The target is sperm-specific class P protein 16, from Rhabditida.

Target sequence: MSLTADPPACTVPAAGGSSTHKLVNGGADKLIFKIKSSNNNEYRIVPVFGFVDPSGSKDVVITRTAGAPKEDKLVVHFAPAPADATDAQAAFAAVTPAGTVTIPMSATA

Starting antibody Fv: VH: QVQLVQSGAEVKKPGASVKVSCKGSGYTFTEDFMHWVRQAPGQRLEWIGEIDPGDGYTKYNQKFKGRVTLTVDISASTAYMELSSLRSEDTAVYYCARQGDDYHQKFLDIWGQGTLVTVSS VL: DVVMTQSPLSLPVTPGEPASISCRSSQSVTSLFGYSFLNWYLQKPGQSPQLLIYGASNRASGVPDRFSGSGSGTDFTLKISRVEAEDVGVYYCMQDYDEPPTFGQGTKVEIK

Co-folded model of the target and the binder:
Amino acid sequence: MSLTADPPACTVPAAGGSSTHKLVNGGADKLIFKIKSSNNNEYRIVPVFGFVDPSGSKDVVITRTAGAPKEDKLVVHFAPAPADATDAQAAFAAVTPAGTVTIPMSATA
Amino acid sequence: QVQLVQSGAEVKKPGASVKVSCKGSGYTFTEDFMHWVRQAPGQRLEWIGEIDPGDGYTKYNQKFKGRVTLTVDISASTAYMELSSLRSEDTAVYYCARQGDDYHQKFLDIWGQGTLVTVSS
Amino acid sequence: DVVMTQSPLSLPVTPGEPASISCRSSQSVTSLFGYSFLNWYLQKPGQSPQLLIYGASNRASGVPDRFSGSGSGTDFTLKISRVEAEDVGVYYCMQDYDEPPTFGQGTKVEIK
């Protein structure tokens, strides 16, 4: 099973901006995911929990507010989705993550 | 049951280093950031830094940058904080704390029991 | 660094009565998205801190509903609607909006 991000990295102005990334499920299993950020003060991520259907994708929007440039990242934790799960946040609590995707986040001056 | 268990008290001389351990159990160790916070006698709590156990990503309070190193041993589910060039003002209780499950902020939902580090000549 | 200022620093209370603790920050800790990066912790005697409130007003898991938080920007309040003997200890506010995260001085709540 695999999950990838397209584009694989986020670059936005330090003064603020948005970047959209597809989480692409190249495999046959439905995936559940949880996203964590190293910088929740300047970045908001939508959605932070979700599902990606087999051979499908899910858009994740990264929005930055003004702040000093520094290195940051998102880490997407993913696993096979529990059968019949419909609420990703609730279902992820019982899941053991099987892999990660890291999206570097750069803020340009 | 989520639990963080720290190593025992340490007595050090000025100029030495100390390495405090924090063993996590009851959760997936690589899923949540680990933070370190200290409390000197009669003083405020003070944030030292954080580490992502999944990849070793760290961020430090500038006050301690250059003297503190945070590491993990994933196979032992253990985080470490090493503080070098110790001074008497580094005498404090050192805590590890797990970042909570709210994806938007650094709230610390589970804390270790604390490790007293005493620096005296 | 953002300076967090608590008042009062000492709060003797009678069991069953309400208590209120103020926390003020030297700059706003509320983002342009409207989220307040303000947390409350209780350190009971001889124990490590425990989380009470995150995001100014959200109770942590297992925290009784007699605890409530409010505020935004630079001015925040923790209230205990009916103080119980187990609520004694030192209460700290913490901001995690600006680096580094910083704590208030603490408010010691004790039974008089």

All structures and effects described here are computed predictions, unconfirmed by experiment.

## Mutant 1

The substitutions are H:E31Q, H:Q105L and L:F33Q (H: and L: mark the heavy and light chains, each numbered sequentially; target residues have no prefix). H:Glu31 forms a salt bridge with Lys34, H:Gln105 grazes Asn40, and L:Phe33 rests against Arg44 and Thr65.

Predicted affinity decreases, so the starting design remains the running best. No reliable pose emerges, though losing either the charge or the aromatic ring could be responsible.

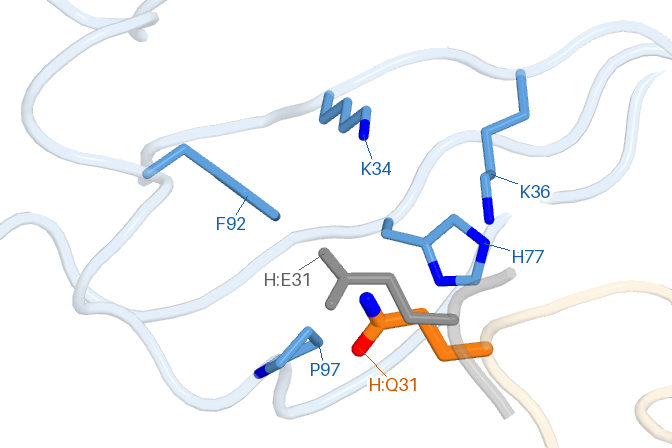
H:E31Q, with the old side chain gray, the new one orange, and target residues including Lys34 and Lys36 blue. Each close-up shows one of several predicted models, with close polar atoms joined by dashes; the text counts only contacts that most of the models share.

## Mutant 2

H:Y103R and L:F33L replace two aromatics. H:Tyr103 lies against Val48 and hydrogen-bonds to Asn40 through its backbone, while L:Phe33 covers Arg44 and Thr65.

Computed binding goes down, and the binder's placement is uncertain. Leucine may be a poor stand-in for a flat ring, and arginine may suit the nonpolar Val48 badly.

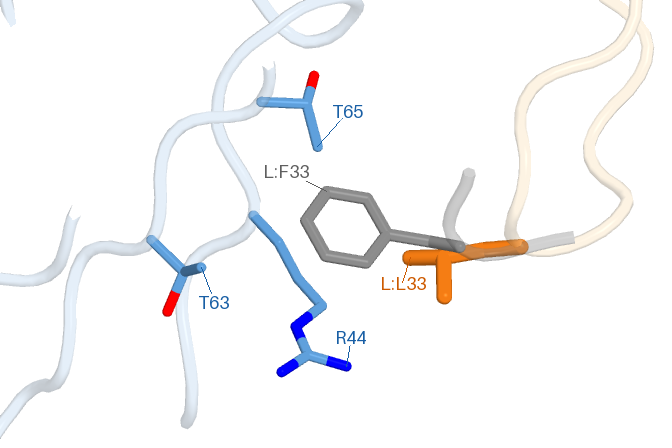
L:F33L beside Arg44, Thr63 and Thr65.

## Mutant 3

L:F33L again removes the ring from Arg44 and Thr65, this time alongside H:E50S. H:Glu50 has no consistent target contact.

Predicted affinity again decreases, without a dependable pose. Suspicion falls on the shared leucine, although it is never tested alone.

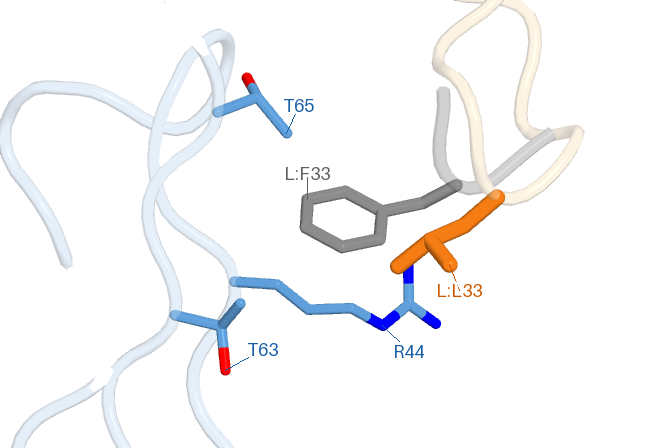
L:F33L laid onto the earlier design's pose, near Arg44, Thr63 and Thr65.

## Mutant 4

H:F33Y adds a hydroxyl to the ring touching Ser38, and L:F33I replaces the ring on Arg44 and Thr65 with a branched aliphatic group.

Computed binding goes down, leaving no trustworthy contacts to inspect. Every mutant so far removes L:Phe33, which suggests that its ring matters.

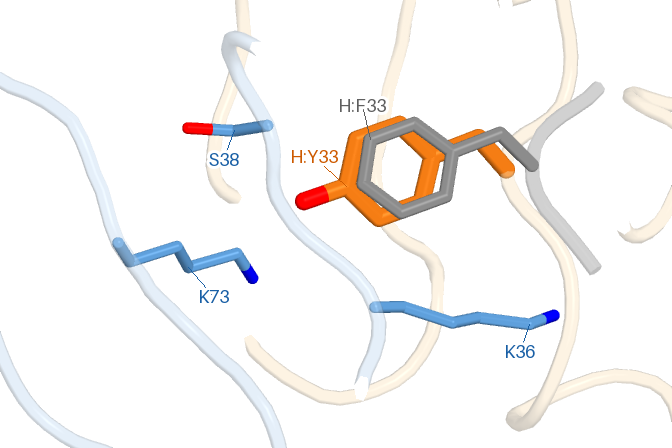
H:F33Y with Lys36, Ser38 and Lys73.

## Mutant 5

H:D55Y, H:H104F and L:L32F all add bulk. H:Asp55 pairs with Lys73, H:His104 brushes Asn40, and L:Leu32 leans on Thr65.

Against the starting design, predicted affinity decreases. The pose is unresolved, so a lost salt bridge and crowding are only possible explanations.

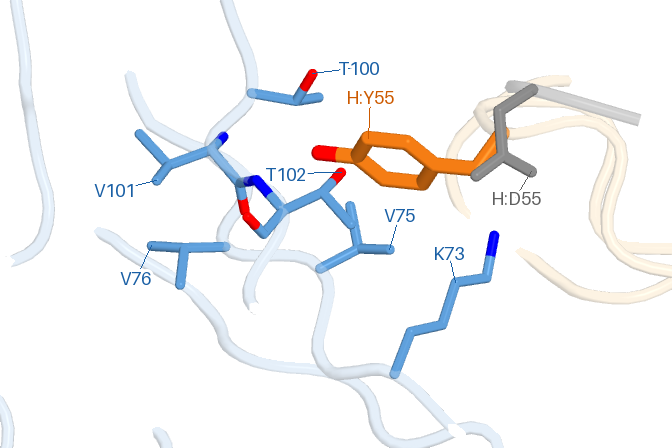
H:D55Y superimposed on the earlier design's pose, near Lys73, Val75 and Thr100.

## Mutant 6

This mutant combines H:E31V, H:D32E and H:L108I. H:Glu31 and H:Asp32 form salt bridges with Lys34 and Lys36 respectively; H:Leu108 has no lasting target contact.

Predicted affinity increases, and all three substitutions enter the running best. H:Val31 nestles against Lys34, His77, Phe92 and Pro97, H:Glu32 reaches both lysines, and H:Ile108 still makes no regular contact. The longer acid probably takes over the charge pairing, freeing its neighbour for nonpolar packing.

Elsewhere, H:Asp102 hydrogen-bonds to Gln89 and H:His104 to the Ile45 backbone. H:Lys106 meets Asn40, while H:Tyr103 releases Asn40 and Val48.

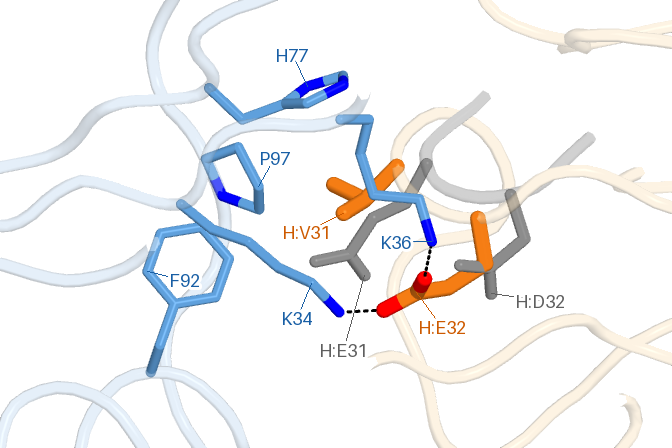
H:E31V and H:D32E among Lys34, Lys36, His77, Phe92 and Pro97.

## Mutant 7

Next come H:V31D, H:K106E and L:F33N. H:Val31 occupies the patch around Phe92, H:Lys106 touches Asn40, and L:Phe33 now spans Tyr43, Arg44, Thr63 and Thr65.

Computed binding goes down sharply, with no convincing pose. Putting small polar groups at two packing positions is a likely cause, and the charge reversal may contribute.

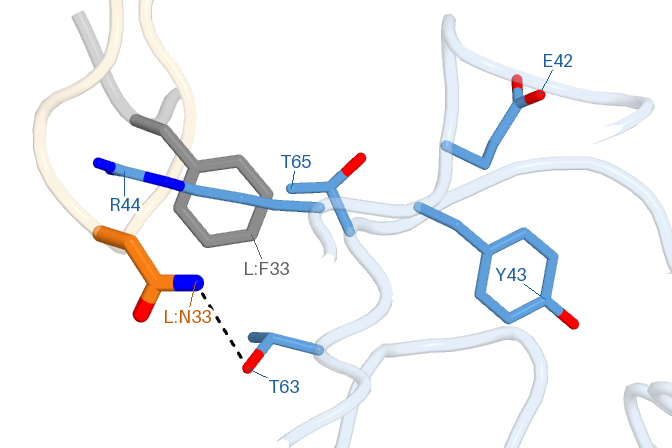
L:F33N beside Glu42, Tyr43, Arg44, Thr63 and Thr65.

## Mutant 8

H:T28Y enlarges a residue touching Pro97, while H:D52L replaces an acid paired with Lys73.

The result is a decrease in predicted affinity. H:Tyr28 lies along Val95, Thr96 and Pro97 and hydrogen-bonds to the Val95 backbone, and H:Leu52 contacts Val75. These additions apparently fail to repay the lost salt bridge.

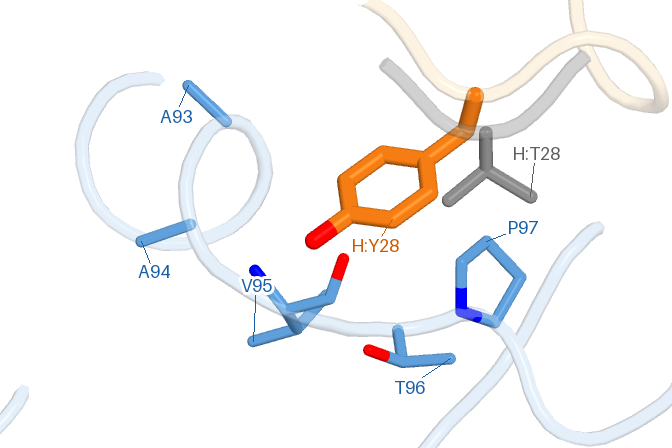
H:T28Y near Val95, Thr96 and Pro97.

## Mutant 9

H:D55T removes the other acid paired with Lys73, and L:L32I reshapes the side chain against Thr65.

Predicted affinity decreases steeply, and the complex cannot be modelled with confidence. Together with mutants 5 and 8, this suggests that Lys73 favors keeping both acids, though each mutant carries other changes.

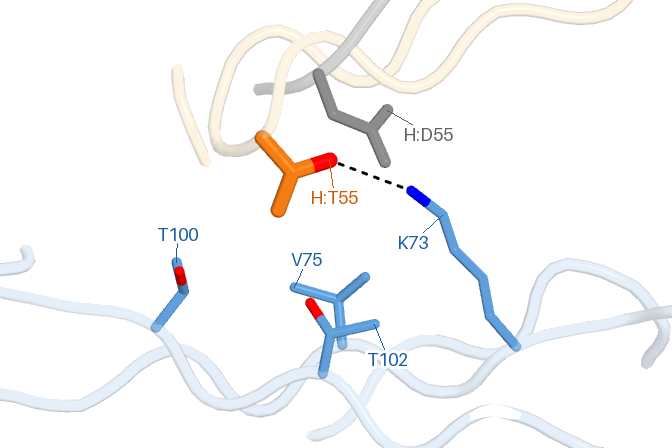
H:D55T with Lys73, Val75, Thr100 and Thr102.

## Mutant 10

The light chain receives L:Y35R, L:F37P and L:D98T. L:Tyr35 lies against Arg44 and hydrogen-bonds to it, L:Phe37 contacts Asn40, and L:Asp98 skims Asn41.

Computed binding is essentially unchanged, and mutant 6 stays the running best. L:Arg35 sits near the likewise positive Arg44, L:Pro37 just reaches Asn41, and L:Thr98 has no stable partner. L:Asp96 gains a backbone hydrogen bond to Asn41, while H:Asp102 loses Gln89 and H:Lys106 loses Asn40. These contacts do not explain the neutral result.

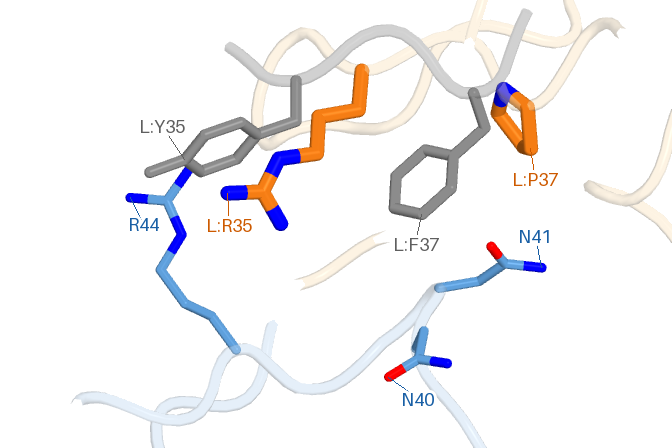
L:Y35R and L:F37P near Asn40, Asn41 and Arg44.

## Mutant 11

H:V31D and L:F33N return, now with L:D98Y. The original residues contact the Phe92 patch, the surface around Arg44 and, lightly, Asn41, respectively.

A large decrease in predicted affinity follows, with no settled pose. H:Lys106 is intact here, so the pair shared with mutant 7 is the likelier cause.

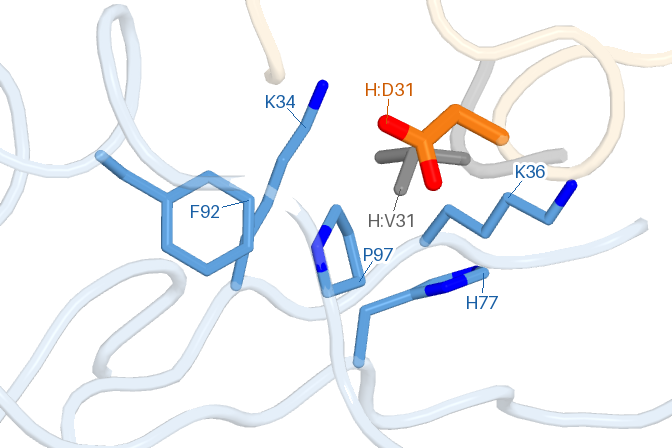
H:V31D among Lys34, Lys36, His77, Phe92 and Pro97.

## Mutant 12

H:F33Y is paired with L:L32G. In the running best, H:Phe33 presses on Lys36 and L:Leu32 on Thr65.

Computed binding goes up greatly, and both substitutions are kept. H:Tyr33 only brushes Lys36, Ser37, Ser38 and Lys73, and L:Gly32 scarcely reaches Thr65. H:Tyr103 regains Val48, while H:Asp102 loses Gln89.

Such light contacts do not account for the gain. Glycine might let its loop settle better, or tyrosine might offer a benefit masked in mutant 4 by the loss of L:Phe33.

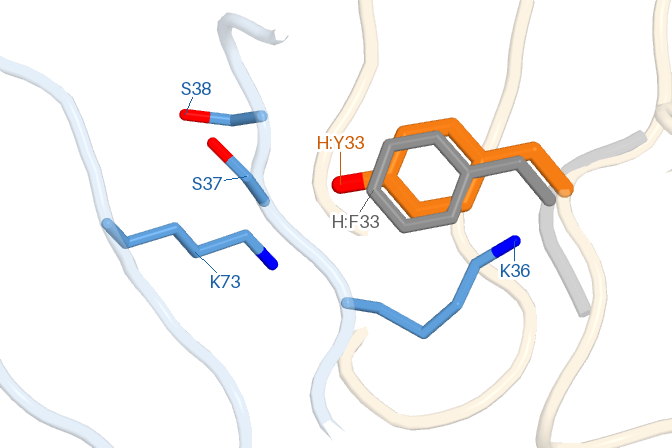
H:F33Y beside Lys36, Ser37, Ser38 and Lys73.

## Mutant 13

The substitutions are H:V31S, H:Y33Q and H:Y103F. H:Val31 fills the Phe92 patch, H:Tyr33 lightly touches Lys36 through Ser38 and Lys73, and H:Tyr103 rests on Val48.

Relative to mutant 12, computed binding goes down markedly. H:Ser31 trades packing for a backbone hydrogen bond to Lys36, H:Gln33 and H:Phe103 merely graze Lys36 and Val48 respectively, and H:Tyr57 leaves Ser38. Reduced packing at several sites is the probable cost.

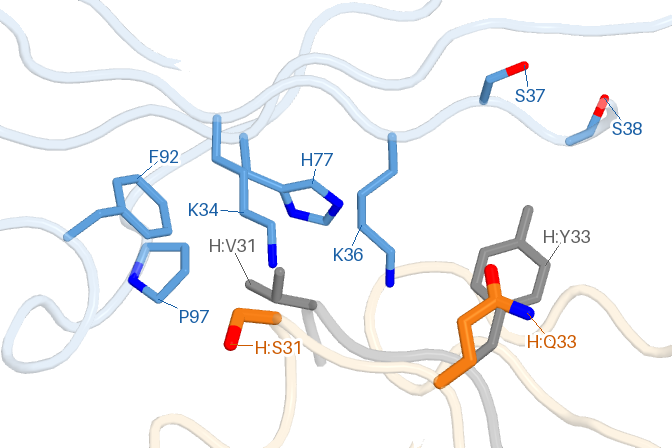
H:V31S and H:Y33Q with Lys34, Lys36, Ser38, His77 and Phe92.

## Mutant 14

H:K106Q and L:F37N introduce amides. H:Lys106 lies against Asn40, and L:Phe37 against Asn40 and Asn41.

Predicted affinity increases, making this the running best. H:Gln106 keeps the packing and adds a hydrogen bond to Asn40, while L:Asn37 hydrogen-bonds to Asn41. H:Val31 gains Lys36, though H:Tyr57 and H:Lys59 lose Ser38. Amides both donate and accept hydrogen bonds, which plausibly suits these asparagines, but neither substitution is isolated.

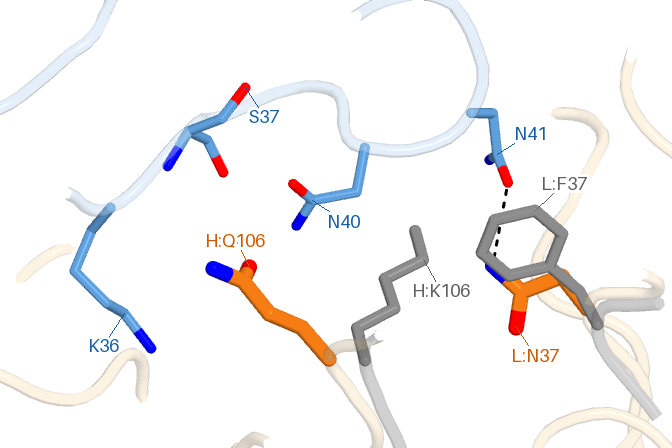
H:K106Q and L:F37N near Lys36, Ser37, Asn40 and Asn41.

## Mutant 15

Two reversions, H:E32D and H:Q106K, accompany L:D96N. H:Glu32 bridges Lys34 and Lys36, H:Gln106 hydrogen-bonds to Asn40, and the L:Asp96 backbone bonds to Asn41.

Computed binding goes down, so none is retained. H:Asp32 reaches only Lys36, H:Lys106 still touches Asn40 but bonds to the Ser37 backbone instead, and L:Asn96 preserves the backbone bond. The lost Lys34 bridge and Asn40 hydrogen bond are the likely costs.

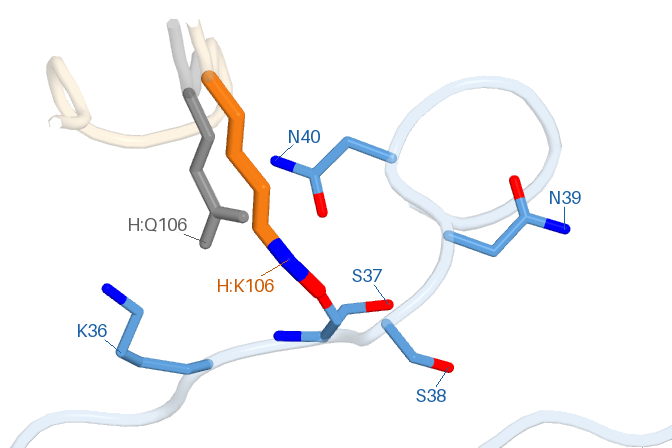
H:Q106K beside the target stretch from Lys36 to Asn40.

## What the target favors

The overall best is mutant 14, with predicted affinity far above the start. It carries H:E31V, H:D32E, H:F33Y, H:K106Q, H:L108I, L:L32G and L:F37N.

Final sequence: VH: QVQLVQSGAEVKKPGASVKVSCKGSGYTFTVEYMHWVRQAPGQRLEWIGEIDPGDGYTKYNQKFKGRVTLTVDISASTAYMELSSLRSEDTAVYYCARQGDDYHQQFIDIWGQGTLVTVSS VL: DVVMTQSPLSLPVTPGEPASISCRSSQSVTSGFGYSNLNWYLQKPGQSPQLLIYGASNRASGVPDRFSGSGSGTDFTLKISRVEAEDVGVYYCMQDYDEPPTFGQGTKVEIK

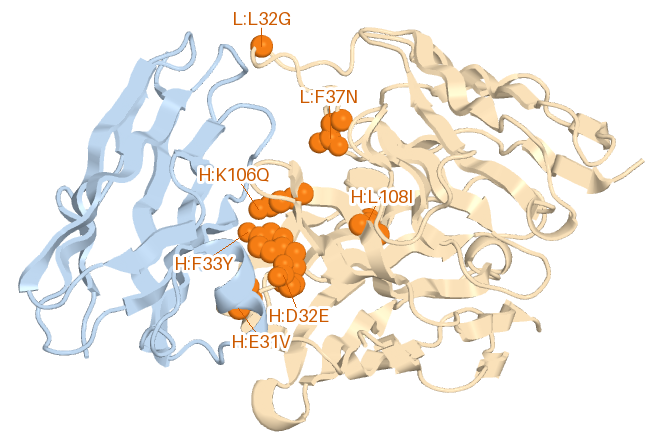
The final complex, with the target pale blue, the binder pale orange, and side chains that differ from the start as orange spheres.

The predictions favor acids facing the target's lysines: H:Glu32 and H:Asp101 at Lys34 and Lys36, and H:Asp52 and H:Asp55 at Lys73. Beside these, they favor nonpolar packing from a compact H:Val31 near His77 and from aromatic rings, with H:Tyr103 on Val48 and Phe49 and L:Phe33 across the surface around Arg44 and Thr65. At Asn40 and Asn41 they favor the amides H:Gln106 and L:Asn37, supported by backbone hydrogen bonds from L:Asp96 and L:Tyr97. H:Tyr33 with L:Gly32 gives the largest computed gain, for reasons that remain unclear.

Because the substitutions come in groups, each single-position preference is an inference. With that caution, the predictions argue against replacing L:Phe33, making H:Val31 polar, shortening H:Glu32, or trading the acids at Lys73 for uncharged side chains.